Scientist: The site on this iron-sulfur cluster assembly accessory protein from Cyanophyceae mixes acidic, amide and nonpolar side chains across loops and strands. How does a nanobody cover the greasy parts without stranding polar groups away from water? Both chains are numbered sequentially, without an antibody scheme.

The target is: MIQLTTAARQEIDRLRRRQKQPDAICRLNLQPSSCAEWAYALSLEPALGGAEDQIYEFDGIQLVVERSLLARIQGLKIDFAEDLTGGAFRFNNPLATESCRCGAAFATR

The starting nanobody is: QVQLQESGGGLVQAGGSLRLSCAAAGRTSGIHRMGWFRQAPGKEREFVGTMKWSTGRTYYADSVKGRFIISRDNAKNTVYLQMNSLKPEDTAVYYCAALALNPDSNEATRYWGQGTQVTVSS

Computed backbone of the complex, before any changes:
């Protein structure tokens, strides 16, 4: 089961307001990465998602993931933390055998 | 758990108007969003517009913005699509969709109607 911390939810809300998209859904995608097999990507998009999406509800935030990706991210925890660089989403994937130092990419060899 | 039934489709001349209805039945208390998709022959189903149920806020695809209006009747769990200034390229099967929250998990379920044909002649 994917988890979204309160801090991550609040940051997604802030991004919605900054982009003037208060009802946008948040898509989690995986992209090829140079530092590991896959990189996480979060984006905002129009509501409802497509036919091949699984949709999760986290206290007013809809997280959308294409069903084909779920096997690679079972138990993924999405967090957000402020640091000296101004803040970043953090991804803790229990299935990952490697992660880049920043936590934005992983592999499951 | 949620059944959606579209109605109001038909044949209309270009420049005309048509109003579609979609009634929700079953376990409707969890409905969070309702909206419309369409599918032309040989093409993928595409987003038309959506309404967040609690606020009534609407969001539209660029291709229909300014011509199509989504509205609702809360008492009947019904959403409408008013289609104005219709063009031949609006010809499609129009599908109602609802996103419903599951009280027992954090998963949401999307339901589809059976579709209603809209044909716009030149």
């Amino acid at each position: 089961m994917i988890q979204l911390t309160t801090a991550a939810r609040q940051e997604i809300d802030r991004l919605r307001r900054r982009q003037k998209q208060p009802d946008a859904i948040c898509r989690l995608n995986l992209q090829p990465s140079s530092c590991a097999e896959w990189a996480y990507a979060l984006s905002l998009e129009p509501a409802l998602g497509g036919a091949e999406d699984q949709i999760y509800e986290f206290d007013g935030i809809q997280l959308v993931v294409e069903r084909s990706l779920l096997a690679r991210i079972q138990g993924l925890k999405i967090d957000f933390a402020e640091d000296l660089t101004g803040g970043a989403f953090r991804f803790n994937n229990p299935l990952a055998t490697e992660s880049c130092r920043c936590g934005a990419a992983f592999a499951t060899r | 758990q949620v059944q959606l039934q579209e109605s109001g489709g038909g044949l209309v001349q270009a420049g005309g108007s048509l109003r579609l209805s979609c009634a929700a039945a079953g376990r409707t208390s969890g409905i969070h969003r309702m909206g419309w998709f369409r599918q032309a022959p040989g093409k993928e189903r595409e987003f038309v517009g959506t309404m967040k149920w609690s606020t009534g806020r609407t969001y539209y695809a660029d291709s229909v913005k300014g011509r199509f209006i989504i509205s609702r009747d809360n008492a009947k769990n019904t959403v409408y699509l008013q289609m104005n200034s219709l063009k031949p390229e609006d010809t499609a099967v129009y599908y109602c969709a609802a996103l419903a929250l599951n009280p027992d998990s954090n998963e949401a379920t999307r339901y589809w109607g059976q579709g209603t044909q809209v044909t716009v002649s030149s």

Colleague: Every structure and effect here comes from computation, not measurement. Each round is compared with the template, the best design so far.

Scientist: What does the first edit, p.Arg110Ile in CDR3, do?

Colleague: Arg110 has no contacts to speak of, since the starting design has no reliable pose. The predicted effect is positive, and this becomes the template. Ile110 rests against target Gly49, Gly50 and Ile55. A compact hydrocarbon probably suits that uncharged patch better than a long cation.

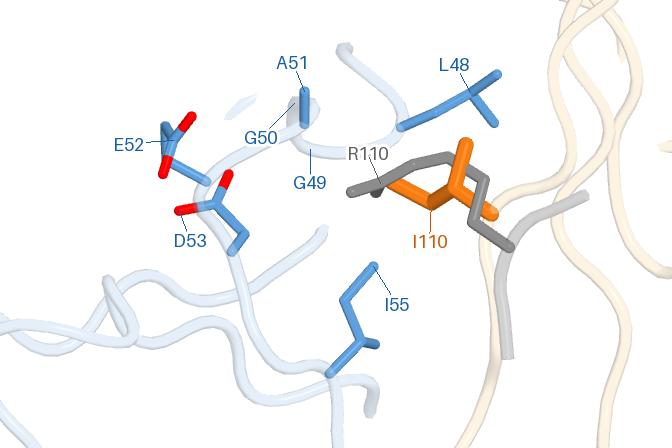
Close-up of p.Arg110Ile near target Gly49, Gly50 and Ile55, with the old side chain gray, the new one orange and the target blue. Each close-up shows one of several predicted models, with close polar atoms joined by dashes; a bond that most other predictions lack is treated as absent in the text.

Scientist: In CDR2, Thr50 leans on target Leu48. What about p.Thr50Met?

Colleague: Computed binding barely moves, so Thr50 stays. Methionine also meets Leu48, while binder Tyr59 loses target Pro46. The extra length seems to buy nothing.

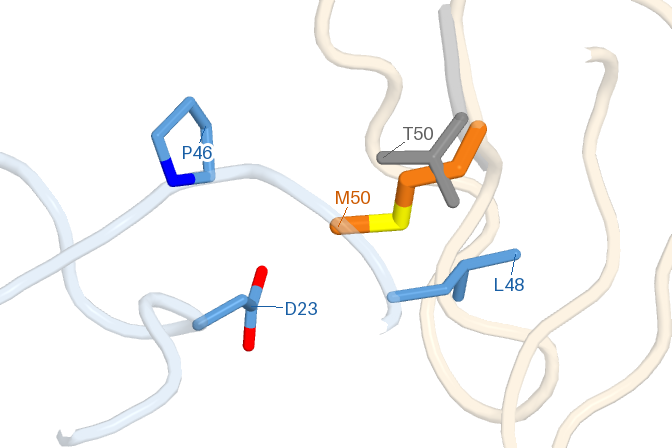
The p.Thr50Met edit with target Asp23, Pro46 and Leu48.

Scientist: Asn106 in CDR3 shares a backbone hydrogen bond with target Glu57. How does p.Asn106Leu fare?

Colleague: It is expected to hurt, and it is dropped. The pose becomes uncertain. Leucine has the same backbone groups, so asparagine may contribute through its polar side chain or by shaping the loop.

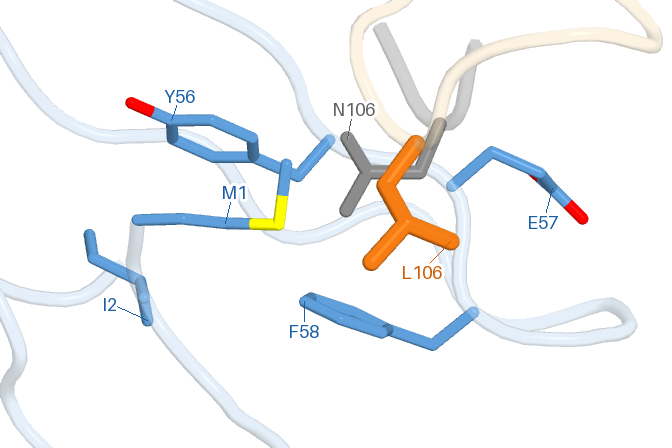
The p.Asn106Leu edit beside target Tyr56, Glu57 and Phe58.

Scientist: And p.Ala97Thr, where the alanine at the base of CDR3 grazes target Leu48?

Colleague: That is predicted to be harmless, but the template keeps alanine. Threonine only brushes Leu48 too, and binder Ile110 loses target Gly50. This position appears peripheral.

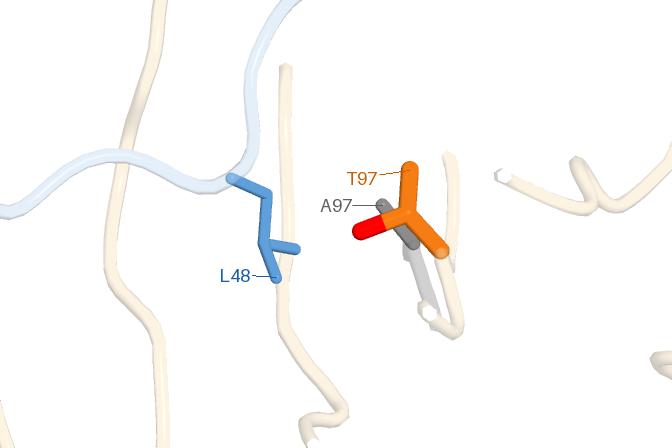
The p.Ala97Thr edit near target Leu48.

Scientist: What if p.Thr55Val, p.Asn106Tyr and p.Ile110Pro come together?

Colleague: Thr55 in CDR2 has no lasting contact, Asn106 pairs with target Glu57, and Ile110 covers target Gly49, Gly50 and Ile55. Computed binding goes down sharply, and the set is discarded. No dependable pose remains. Disturbing two contact positions in CDR3 is a plausible cause, but the blame cannot be divided.

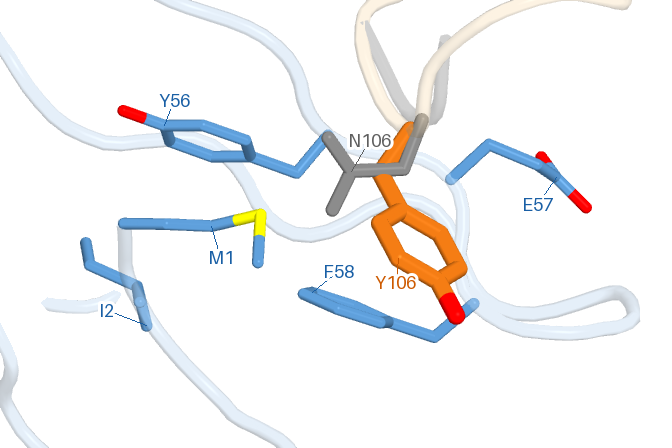
The p.Asn106Tyr edit with target Tyr56, Glu57 and Phe58.

Scientist: Leu101 in CDR3 lies against target Glu57. What happens with p.Leu101Pro?

Colleague: The predicted effect is neutral, and leucine remains. Proline makes no persistent contact, which suggests that this bit of packing matters little.

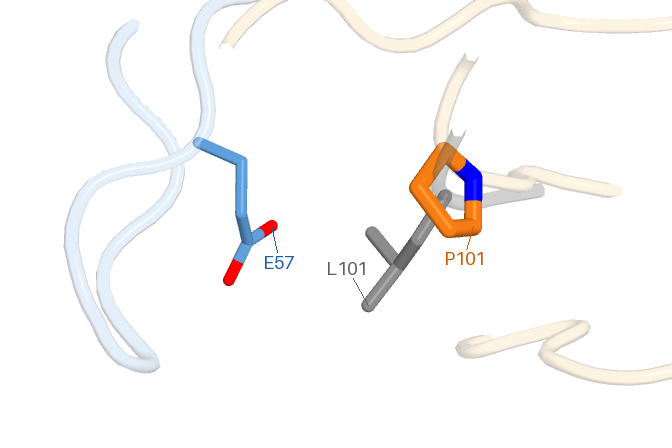
The p.Leu101Pro edit near target Glu57.

Scientist: How about p.Arg33Pro in CDR1?

Colleague: Arg33 hydrogen-bonds to the target's Asp23 backbone and Gln62, and packs against Asp23 and Leu48, although it sits near the like charge of target Arg16. The edit is predicted to be very harmful and is rejected. The binder no longer settles into a clear pose. Proline lacks both the reach and the hydrogen-bond donors, and may also distort the backbone.

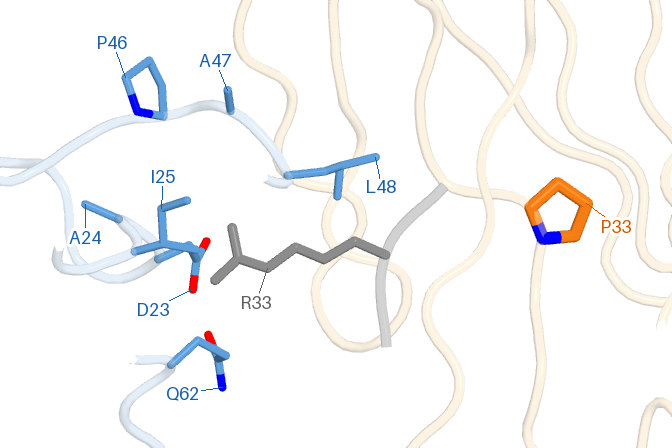
The p.Arg33Pro variant laid onto the earlier pose, with target Asp23, Leu48 and Gln62.

Scientist: Lys52 and Arg57 in CDR2 both form salt bridges with target Asp23, while Ile110 sits on the target's glycine pair and Ile55. What of p.Lys52His, p.Arg57Tyr and p.Ile110Phe together?

Colleague: The predicted effect is strongly negative, so the template stands. There is no trustworthy pose to inspect. Losing positive charge around Asp23 could be responsible, as could crowding at position 110.

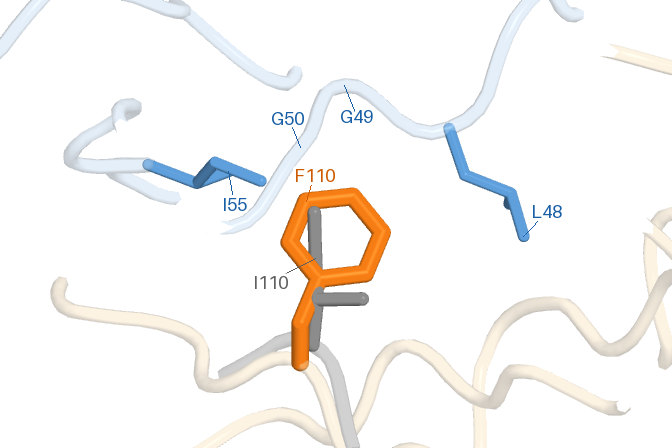
The p.Ile110Phe edit with target Leu48, Gly49, Gly50 and Ile55.

Scientist: Ala108 in CDR3 touches target Ile55 and pairs with its backbone. What does p.Ala108Met do?

Colleague: Computed binding goes up, giving a new template. Methionine keeps both interactions and extends across target Tyr56, Glu57 and Gln62. Binder His32 gains a hydrogen bond and packing with Gln62, and Asn106 adds a hydrogen bond to the Glu57 backbone, though binder Phe47 and Trp112 lose target Pro46 and Gly50, respectively. The flexible side chain probably covers strand surface that alanine leaves bare.

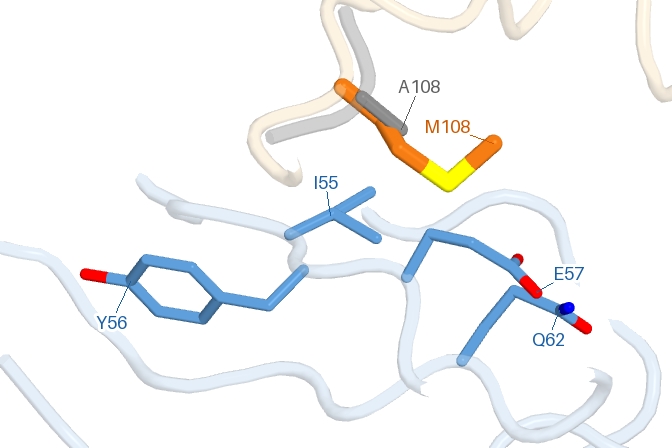
The p.Ala108Met edit with target Ile55, Tyr56, Glu57 and Gln62.

Scientist: So His32 in CDR1 now packs and hydrogen-bonds with target Gln62. What about p.His32Gln?

Colleague: The predicted effect is negative, and histidine stays. Glutamine merely skims target Glu57 and Gln62. The lost hydrogen bond might matter, though one substitution cannot establish that.

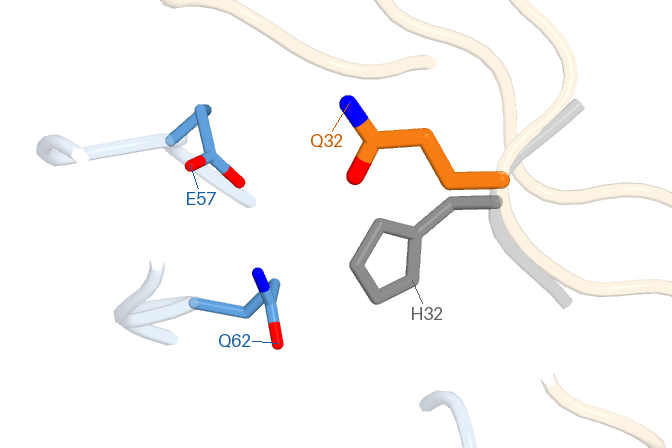
The p.His32Gln edit near target Glu57 and Gln62.

Scientist: And p.Arg33Lys, with the arginine still reaching target Asp23, Leu48 and Gln62?

Colleague: It is predicted to be harmless, without displacing the template. Lysine keeps the packing and the hydrogen bond to the Asp23 backbone, but not the one to Gln62. Binder Ile110 gains target Leu48, while Tyr59 loses a hydrogen bond to Asp23. Unlike proline, either long, basic residue seems able to do the job.

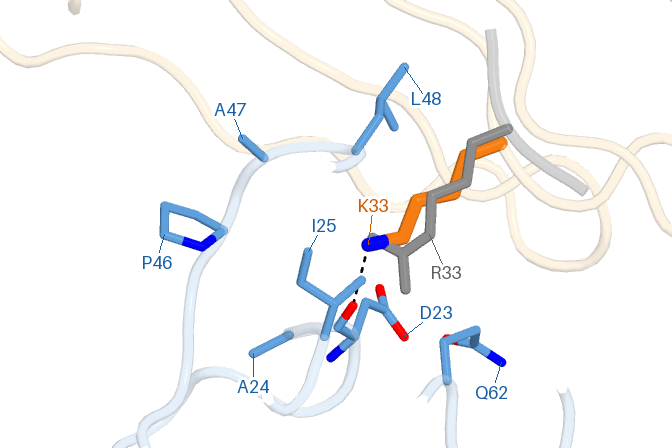
The p.Arg33Lys edit with target Asp23, Leu48 and Gln62.

Scientist: Gly35, at the end of CDR1, only just contacts target Leu48. How does p.Gly35Tyr do?

Colleague: It is expected to hurt badly and is not kept. The pose is no longer well defined. Glycine probably leaves room for Leu48, and an aromatic ring would take that space.

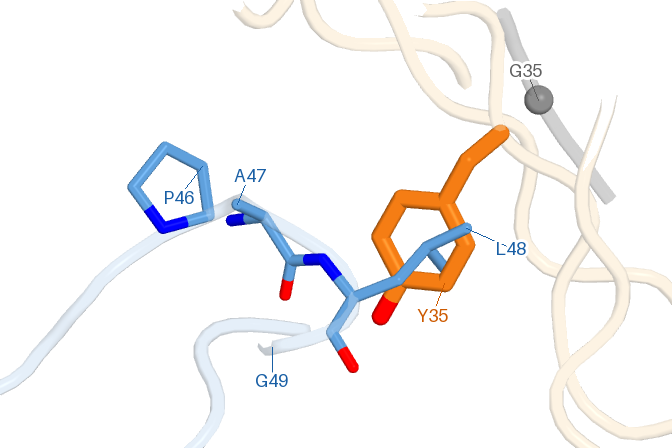
The p.Gly35Tyr variant laid onto the earlier pose, with target Pro46, Ala47, Leu48 and Gly49.

Scientist: What about p.Gly30Ser, p.His32Asn and p.Arg33Lys, all in CDR1?

Colleague: Gly30 has no regular partner, His32 holds target Gln62, and Arg33 spans target Asp23, Leu48 and Gln62. The combination is predicted to be helpful, and all three enter the template. Ser30 remains unengaged, Asn32 grazes Glu57 and Gln62, and Lys33 keeps Leu48 and the Asp23 backbone. Binder Lys52 loses its salt bridge to Asp23, and Tyr59 its hydrogen bond there.

The contacts do not explain the gain, and no single edit earns the credit. Since Asn32 also gives up the Gln62 hydrogen bond, its loss is a doubtful explanation for the glutamine result.

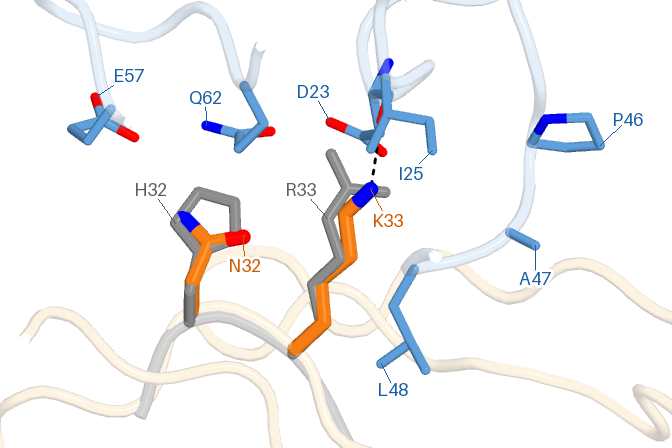
The p.Arg33Lys and p.His32Asn edits with target Asp23, Leu48, Glu57 and Gln62.

Scientist: Lys52 now simply rests against target Asp23. What does p.Lys52Asn change?

Colleague: Computed binding holds about level, and lysine is retained. Asparagine keeps the packing and hydrogen-bonds to Asp23, so a charge here looks optional in this template.

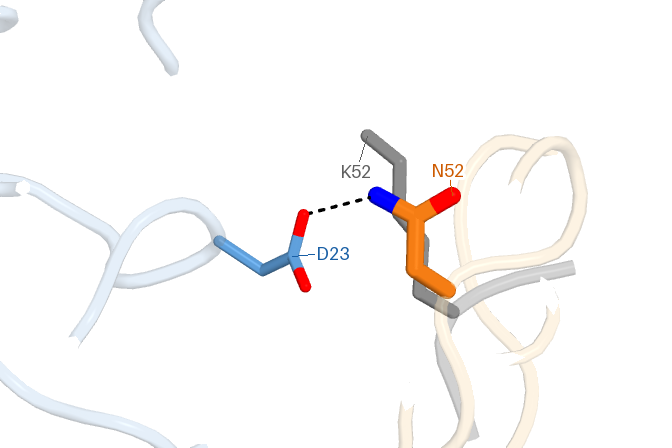
The p.Lys52Asn edit beside target Asp23.

Scientist: Leu99 in CDR3 nestles against target Ile55. What happens with p.Leu99Phe?

Colleague: Computed binding goes down steeply, so leucine stays. No convincing pose is found. Both residues are nonpolar, which points to shape: the broad, rigid ring probably does not fit.

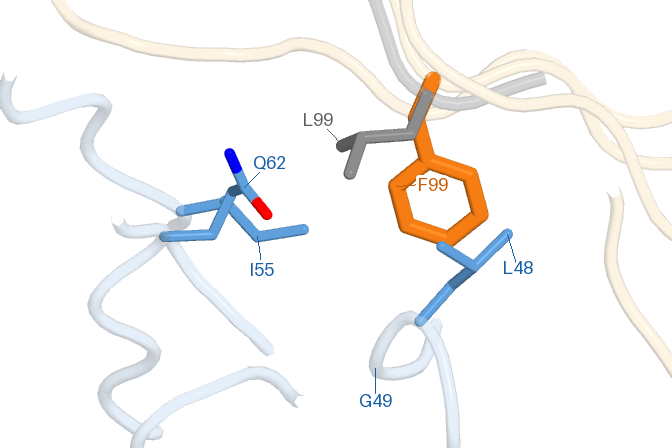
The p.Leu99Phe edit with target Leu48, Gly49, Ile55 and Gln62.

Scientist: Tyr59 in CDR2 lies on target Asp23 and Pro46. How does p.Tyr59Met fare?

Colleague: That is expected to help, and it joins the template. Methionine keeps both neighbours and adds target Gln21 and Ala24. A flexible chain may follow this loop more closely than a flat ring, and the tyrosine's hydrogen bond to Asp23 is already gone.

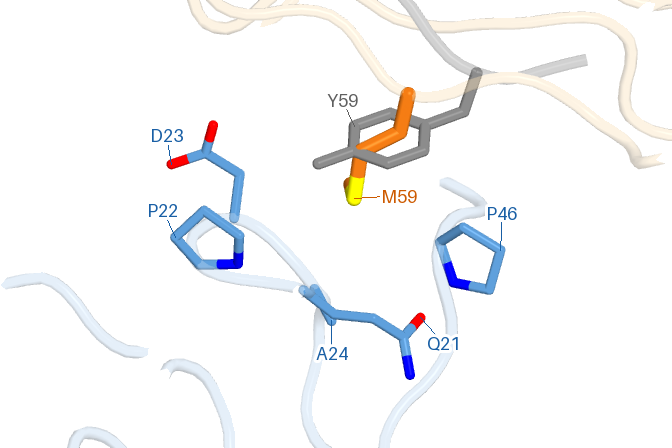
The p.Tyr59Met edit with target Gln21, Asp23, Ala24 and Pro46.

Scientist: And p.Ser54Lys, p.Thr55Ser and p.Arg57Thr together in CDR2?

Colleague: Ser54 and Thr55 have no consistent contacts, whereas Arg57 packs against target Pro22 and forms a salt bridge with Asp23. The set is predicted to be harmful and is left out. Lys54 finds no partner, Ser55 brushes Asp23, and Thr57 touches it without a charge. Binder Met108 also loses target Gln62. The missing salt bridge is a reasonable suspect, but it is not isolated.

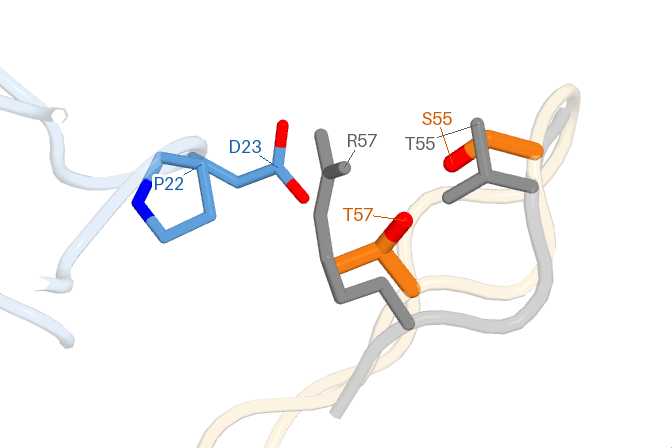
The p.Arg57Thr and p.Thr55Ser edits with target Pro22 and Asp23.

Scientist: Which design comes out best overall?

Colleague: The one carrying p.Gly30Ser, p.His32Asn, p.Arg33Lys, p.Tyr59Met, p.Ala108Met and p.Arg110Ile. Its computed binding is far above the start, and its interface is modelled with confidence.

Its sequence is: QVQLQESGGGLVQAGGSLRLSCAAAGRTSSINKMGWFRQAPGKEREFVGTMKWSTGRTMYADSVKGRFIISRDNAKNTVYLQMNSLKPEDTAVYYCAALALNPDSNEMTIYWGQGTQVTVSS

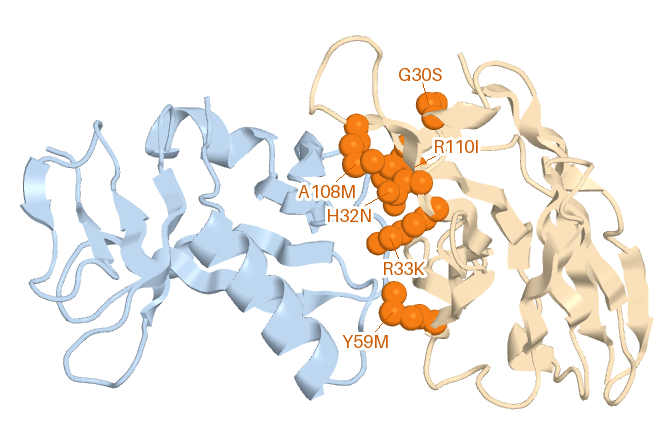
The whole final complex, with the target pale blue, the binder pale orange and side chains that differ from the start as orange spheres.

Scientist: So what does this target want from a binder?

Colleague: The predictions favor a close nonpolar fit around target Leu48 and Ile55. Binder Leu99 and Ile110 touch both, Thr50 and framework Phe37 also meet Leu48, and framework Phe47 covers target Pro46 and Ala47. Along the target strand, they favor backbone pairing from binder Asn106 to Glu57 and Met108 to Ile55, with the methionine lying across neighbouring side chains.

Around target Asp23, they favor a long, basic donor at binder position 33, where the final lysine also reaches target Gln62, and flexible packing from Met59. Arg57 supplies a salt bridge that looks worth keeping, while position 52 accepts a neutral amide.

They argue against aromatic bulk at binder positions 35 and 99, proline at 33, glutamine in place of His32, and leucine in place of Asn106.